User: The target is an XRE family transcriptional regulator from Cyanophyceae: MGLVRLRIREFASERGWTIEEVSERSGIAYTTVKNYAKSPGLATVDVTSLQKLAQTFDVLMEDLFEVVQE
The starting nanobody, numbered sequentially, is: EVQLQASGGGFVQPGGSLRLSCAASGAISNILVMGWFRQAPGKEREFVSAIRFTRSGTHYYADSVKGRFTISRDNSKNTVYLQMNSLRAEDTATYYCAWLGVTSSGKLYEYWGQGTQVTVSS

Modelled complex:
């Protein structure tokens, strides 16, 4: 159980993008984006990749995280 | 590495108050979120409250504690606080501090404290 999850699927859905399209637009490998969309253990998440995703979605890096309230 | 020091637990009567603190120290570049979880014996750990350390300062509460608990932060001390008012027997648990941030190595990391006991009993 972690403190946060990544909002990758939410931002993609809002823009009508598939995970493949997120990968293409961000320049991040498809398998990496797919893994991040599953909200992996945070020790495997690279800050540089998160910054690229934030730029791709036009949001702040802090907006990529949502607190898990369950 | 990051160390979390939690304090402020104890024994209190129903209706009483306690204030928990959790100070983070170590190789910290940036704190994103800090918060509190709790676990009573024989139960799963549950979310209590969290607060973002970014400029937004957004805070979160479990429904069971809304209106009774207040989370706050002091960015200059890398510390989160939980003011617990109107305590009830069901608030009895070990309270764990949680930290999410970027360490000096540039990596995102999650740390958990050892826990502090809160016991509400008459």
């Amino acid at each position: 159980m972690g403190l946060v999850r990544l909002r990758i699927r939410e931002f993609a859905s809002e823009r009508g993008w598939t995970i493949e399209e997120v990968s293409e637009r961000s320049g991040i490998a498809y398998t990496t984006v797919k893994n991040y969309a599953k909200s992996p253990g945070l020790a495997t998440v690279d800050v540089t990749s998160l910054q690229k995703l934030a730029q791709t979605f036009d949001v702040l890096m802090e907006d990529l995280f949502e607190v898990v309230q369950e | 590495e990051v160390q979390l020091q939690a304090s402020g637990g104890g024994f209190v009567q129903p209706g009483g108050s306690l204030r928990l603190s959790c100070a983070a120290s170590g190789a910290i570049s940036n704190i994103l979120v800090m918060g509190w979880f709790r676990q009573a014996p024989g139960k799963e750990r549950e979310f209590v409250s969290a607060i973002r350390f970014t400029r937004s300062g957004t805070h979160y509460y479990a429904d069971s504690v809304k209106g009774r608990f207040t989370i706050s932060r002091d960015n200059s001390k890398n510390t989160v606080y939980l003011q617990m008012n109107s305590l009830r027997a069901e608030d009895t648990a070990t309270y764990y501090c949680a930290w999410l941030g970027v360490t000096s190595s540039g990596k995102l990391y999650e740390y958990w404290g050892q826990g502090t006991q809160v016991t509400v009993s008459s």

Advisor: All structures and changes in binding described here are computed rather than measured.

User: Is a variant with A50F, S56H, A98G and L108R worth keeping? Binder A50 contacts target V67, S56 grazes target E62, A98 meets target L3, and L108 rests on target L42, V45 and F65.

Advisor: No, predicted binding falls sharply, and no reliable complex emerges. Arginine may suit that greasy patch poorly, though any of the substitutions could contribute.

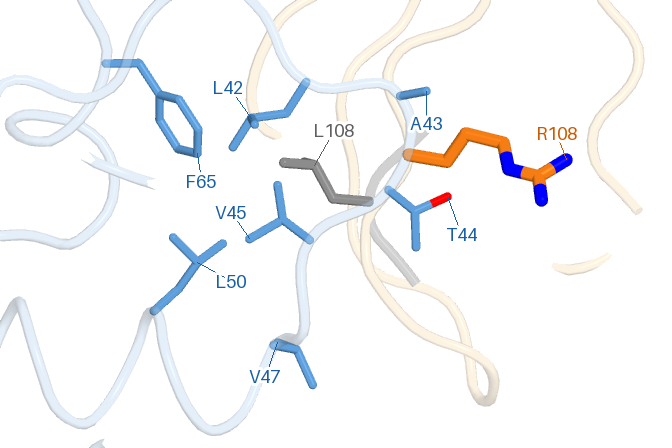
L108R near target L42, V45 and F65, with the old side chain gray, the new one orange and target residues blue. Only one of the repeated predictions is pictured each time, with dashes for its possible hydrogen bonds; some don't hold up in repeat predictions, and the text doesn't count them.

User: What would you expect from V33M with E110D? Binder V33 touches target L3, while E110 lies against target G2 and L42 and hydrogen-bonds to L3's backbone.

Advisor: Expect weaker binding. M33 adds target V4 and V67, but D110 keeps only L42. Aspartate is probably too short to reach the backbone.

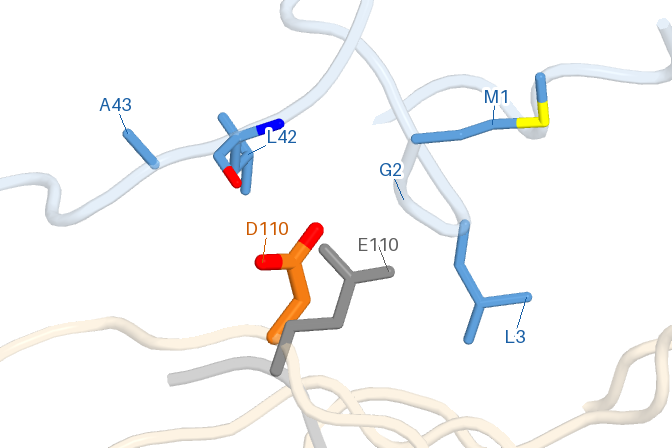
E110D near target G2, L3 and L42.

User: Which way do A50L, R52L, L100K and V102K shift affinity? Binder A50 meets target V67, R52 hydrogen-bonds to the target backbone at E62 and F65, L100 contacts target V4 and F65, and V102 touches target V47.

Advisor: Steeply downward, in the prediction, with no dependable docking. Leucine cannot make arginine's side-chain hydrogen bonds, and the lysines bring charge to nonpolar contacts.

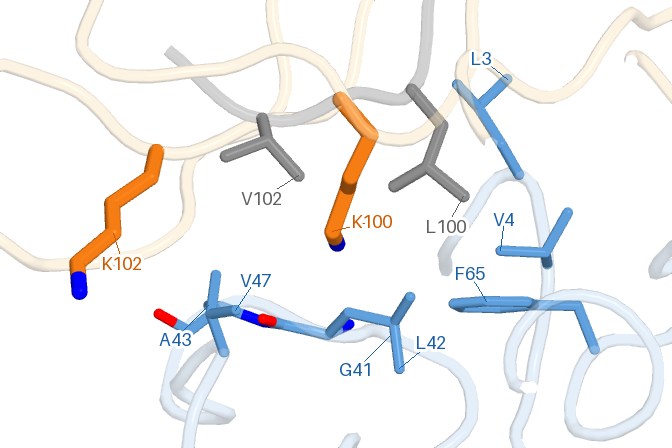
L100K and V102K near target V4, V47 and F65.

User: Would V33I, S56A, L100N and E110K help? The old residues respectively touch target L3, brush E62, cover V4 and F65, and bond to L3's backbone.

Advisor: No, modelled binding is far weaker and the placement uncertain. Making position 100 polar and reversing the charge at 110 are both plausible causes.

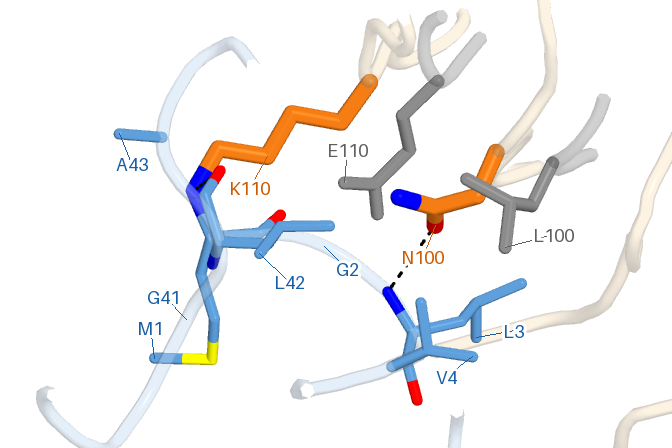
E110K and L100N near target G2, L3 and V4.

User: What about L100V with L108D? Both leucines lean on target F65, with L100 also on V4 and L108 on L42 and V45.

Advisor: Expect much weaker binding, with no convincing complex. A shorter side chain beside a carboxylate probably covers this hydrophobic surface badly.

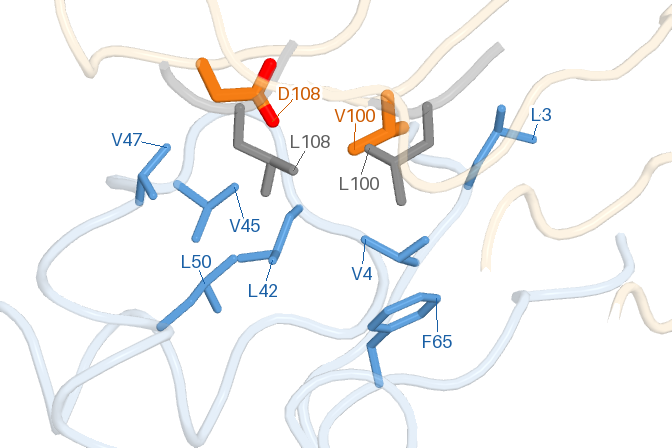
L108D and L100V near target V4, L42, V45 and F65.

User: Where do T54I and L100N take affinity? Binder T54 hydrogen-bonds to target E62, and L100 sits on target V4 and F65.

Advisor: Predicted affinity drops steeply, and the binder finds no settled position. Isoleucine lacks the bonding hydroxyl and asparagine is a poor partner for nonpolar residues, so either could matter.

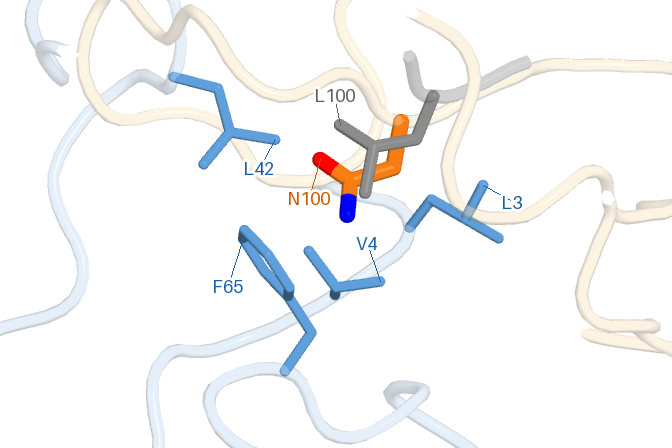
L100N, overlaid on the current lead's pose, near target V4 and F65.

User: Is R52K with G106F worth adopting? Binder R52 bonds to the target backbone at E62 and F65, and G106 skims target V47.

Advisor: No, computed binding declines. K52 keeps the F65 bond and forms a salt bridge with target E66, while F106 pairs backbones with V47. However, the E62 bond disappears and binder L100 and L108 leave F65, which may outweigh the gains.

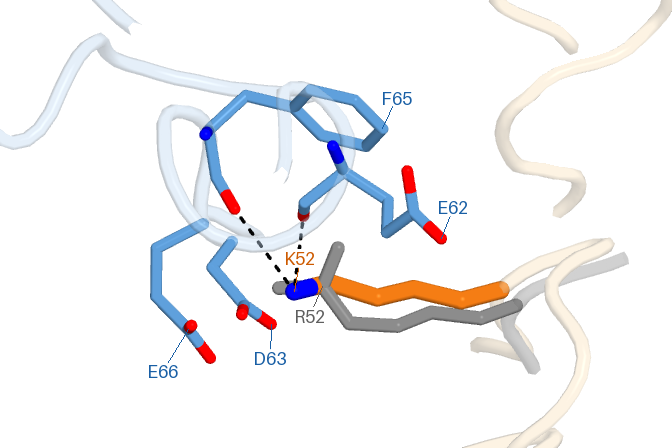
R52K near target E62, F65 and E66.

User: What should A98Y with K107M do? Binder A98 contacts target L3, and K107 only brushes target V47.

Advisor: Expect far weaker binding, without a trustworthy pose. Tyrosine may not fit where alanine meets L3, though the loss of lysine could also count.

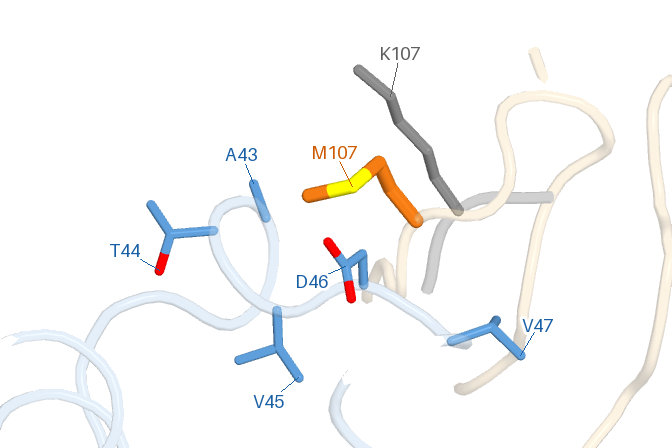
K107M near target T44, D46 and V47.

User: How does affinity respond to A50F, R55V, S56Y and W99V? Binder A50 touches target V67, R55 has no lasting contact, and S56 and W99 graze target E62 and L3 respectively.

Advisor: It is predicted to plunge, leaving no credible complex. Every variant enlarging A50 has fared this way, suggesting limited room, although none changes it alone.

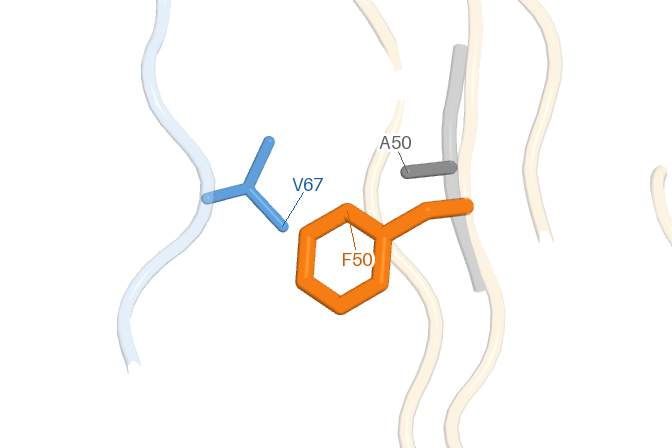
A50F beside target V67.

User: Would you keep V102I with Y109G? Binder V102 rests on target V47, while Y109 makes no steady contact.

Advisor: Yes, predicted binding improves, and this variant becomes the current lead. I102 only brushes target V47 and M61, G109 stays uninvolved, and binder R45 and E110 lose target M1 and G2 respectively. The contacts don't explain the gain; glycine might let CDR3 settle differently.

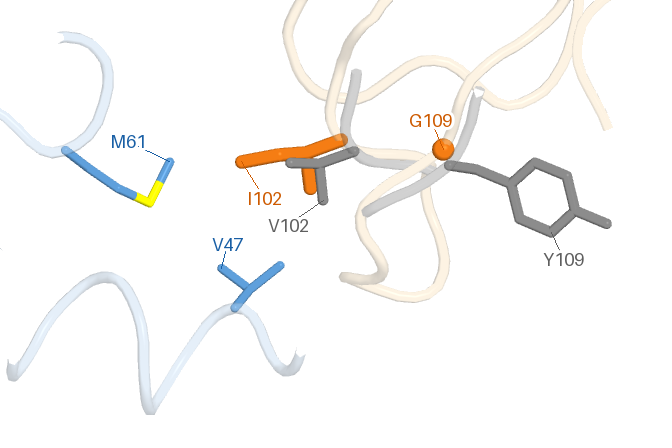
V102I and Y109G, with target V47 and M61.

User: What do you expect from M34P, F53L, R55G and L100A on that lead? Only L100 has steady contacts, with target V4 and F65.

Advisor: Probably weaker binding. A100 holds V4 but loses F65, and binder T54's hydrogen bond to target E62 goes. Alanine seems too small to span the patch, and proline may also distort CDR1.

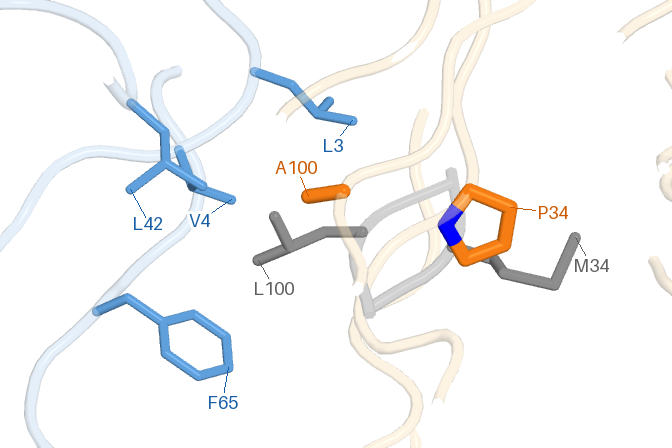
L100A and M34P, with target V4 and F65.

User: Which direction for T54Y with L100T? Binder T54 bonds to target E62, and L100 bridges target V4 and F65.

Advisor: Downward, by prediction. Y54 bonds to E62's backbone, which binder R52 releases, and T100 reaches only V4. A new salt bridge from binder R55 to target D63 apparently cannot compensate.

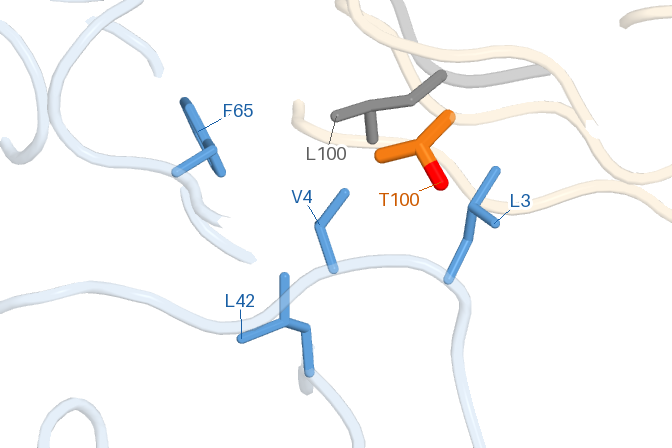
L100T near target V4 and F65.

User: Are F53L, R55G, G57I and L108M worth keeping? The first three positions lack steady contacts, while L108 lies on target L42, V45 and F65.

Advisor: Yes, modelled binding improves, so all four join the current lead. M108 reaches target L50 and pairs backbones with V45, while binder V33 and R52 gain packing against target F65, though T54 loses its E62 hydrogen bond. Flexible, nonpolar methionine may seat the loop better, but the CDR2 substitutions could act indirectly despite making no steady contact.

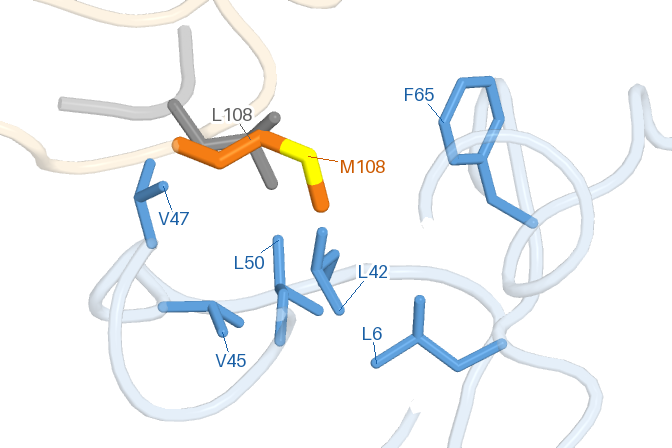
L108M near target V45, L50 and F65.

User: What would I102L with K107H do? In the current lead, I102 sits against target V47, and K107 lies along target T44 and D46, forming a salt bridge with D46.

Advisor: Expect binding to weaken. L102 merely grazes V47, and H107 keeps the packing without the salt bridge. Mostly uncharged, histidine is probably a poorer partner for aspartate.

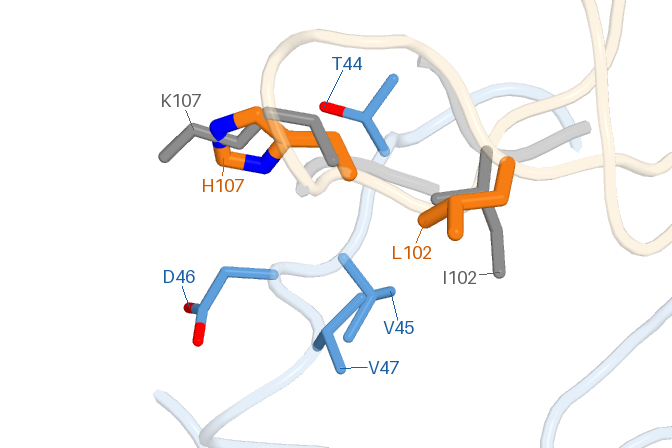
K107H and I102L near target T44, D46 and V47.

User: Where does affinity go with L32F and R52K? Both old residues contact target F65, and R52 bonds to the backbone there and at E62.

Advisor: Sharply down, in the model. Both replacements still touch F65, but lysine again misses E62, suggesting that arginine's branched tip is needed to bond at both places. F32's bulk may add to the cost.

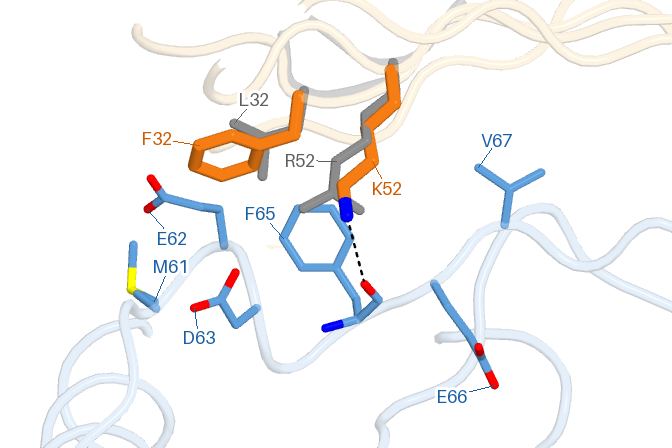
R52K and L32F near target E62 and F65.

User: Would you adopt V33A, L100A, M108R and E110D? Binder V33 touches target L3, F65 and V67; L100 covers target V4 and F65; M108 meets target V45 and L50; and E110 bonds to the target backbone at L3 and V4.

Advisor: No, predicted binding is much poorer. Both alanines lose F65, and D110 loses its hydrogen bonds. R108 keeps the V45 pairing and gains V4 and F65 but leaves L50, while binder K107 loses its salt bridge to target D46. The shortened side chains probably loosen the fit.

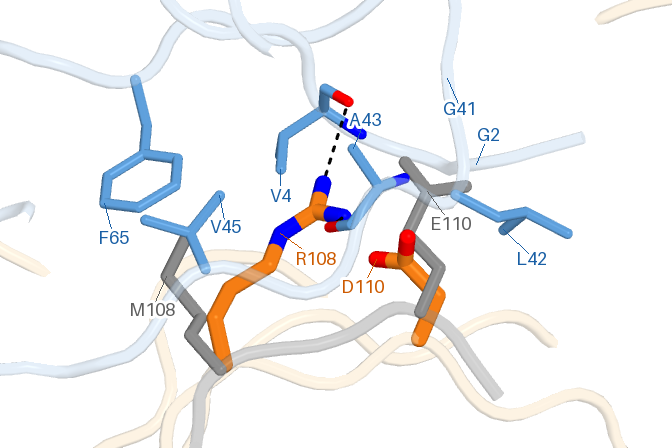
M108R and E110D near target G2, V4, V45 and F65.

User: What do you expect of L100A with K107Y? Binder L100 contacts target V4 and F65, and K107 lies on target T44 and pairs with D46.

Advisor: Much weaker binding is likely. A100 touches L3 and V4 but not F65, and Y107 retains the packing without the charge pair. Both losses echo earlier variants, so both may contribute.

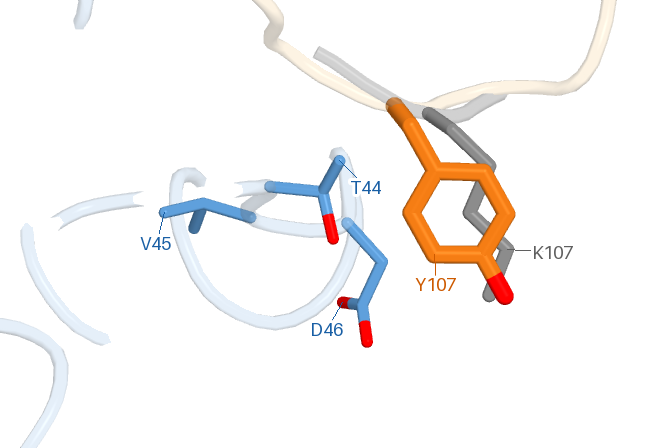
K107Y near target T44 and D46.

User: Which design comes out best, and what does this target want?

Advisor: The best carries F53L, R55G, G57I, V102I, L108M and Y109G. It is predicted to bind far better than the start, with moderate confidence in its interface: EVQLQASGGGFVQPGGSLRLSCAASGAISNILVMGWFRQAPGKEREFVSAIRLTGSITHYYADSVKGRFTISRDNSKNTVYLQMNSLRAEDTATYYCAWLGITSSGKMGEYWGQGTQVTVSS

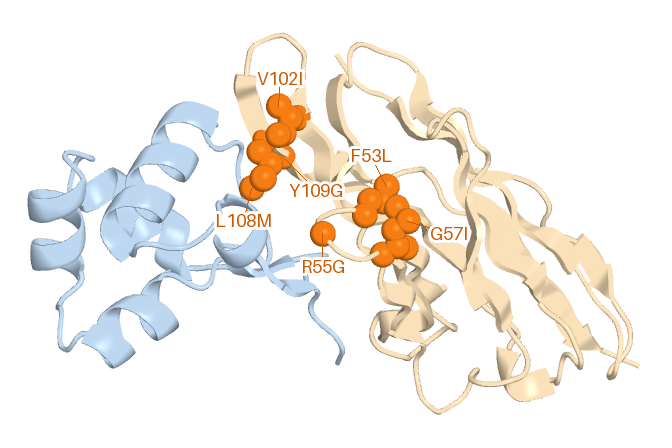
The whole final complex, with the target pale blue, the binder pale orange and side chains differing from the start as orange spheres.

The predictions favor nonpolar cover for target L3, V4, F65 and V67, supplied by binder L32, V33 and especially L100, with framework aromatics F37, F47 and Y60 alongside. They also favor isoleucine at 102 against target V47 and methionine at 108 reaching target L50, with the CDR3 backbone bonding to target V45 and V47.

The preferred polar anchors are long side chains: R52 for the target backbone at E62 and F65, E110 for the backbone at L3 and V4, and K107 for target D46.

The predictions argue against shrinking L100 or making it polar, placing charge at 108, shortening E110, replacing R52 or K107, and adding bulk at A50 or A98. Because every variant combines substitutions, these preferences are inferred from patterns rather than isolated effects.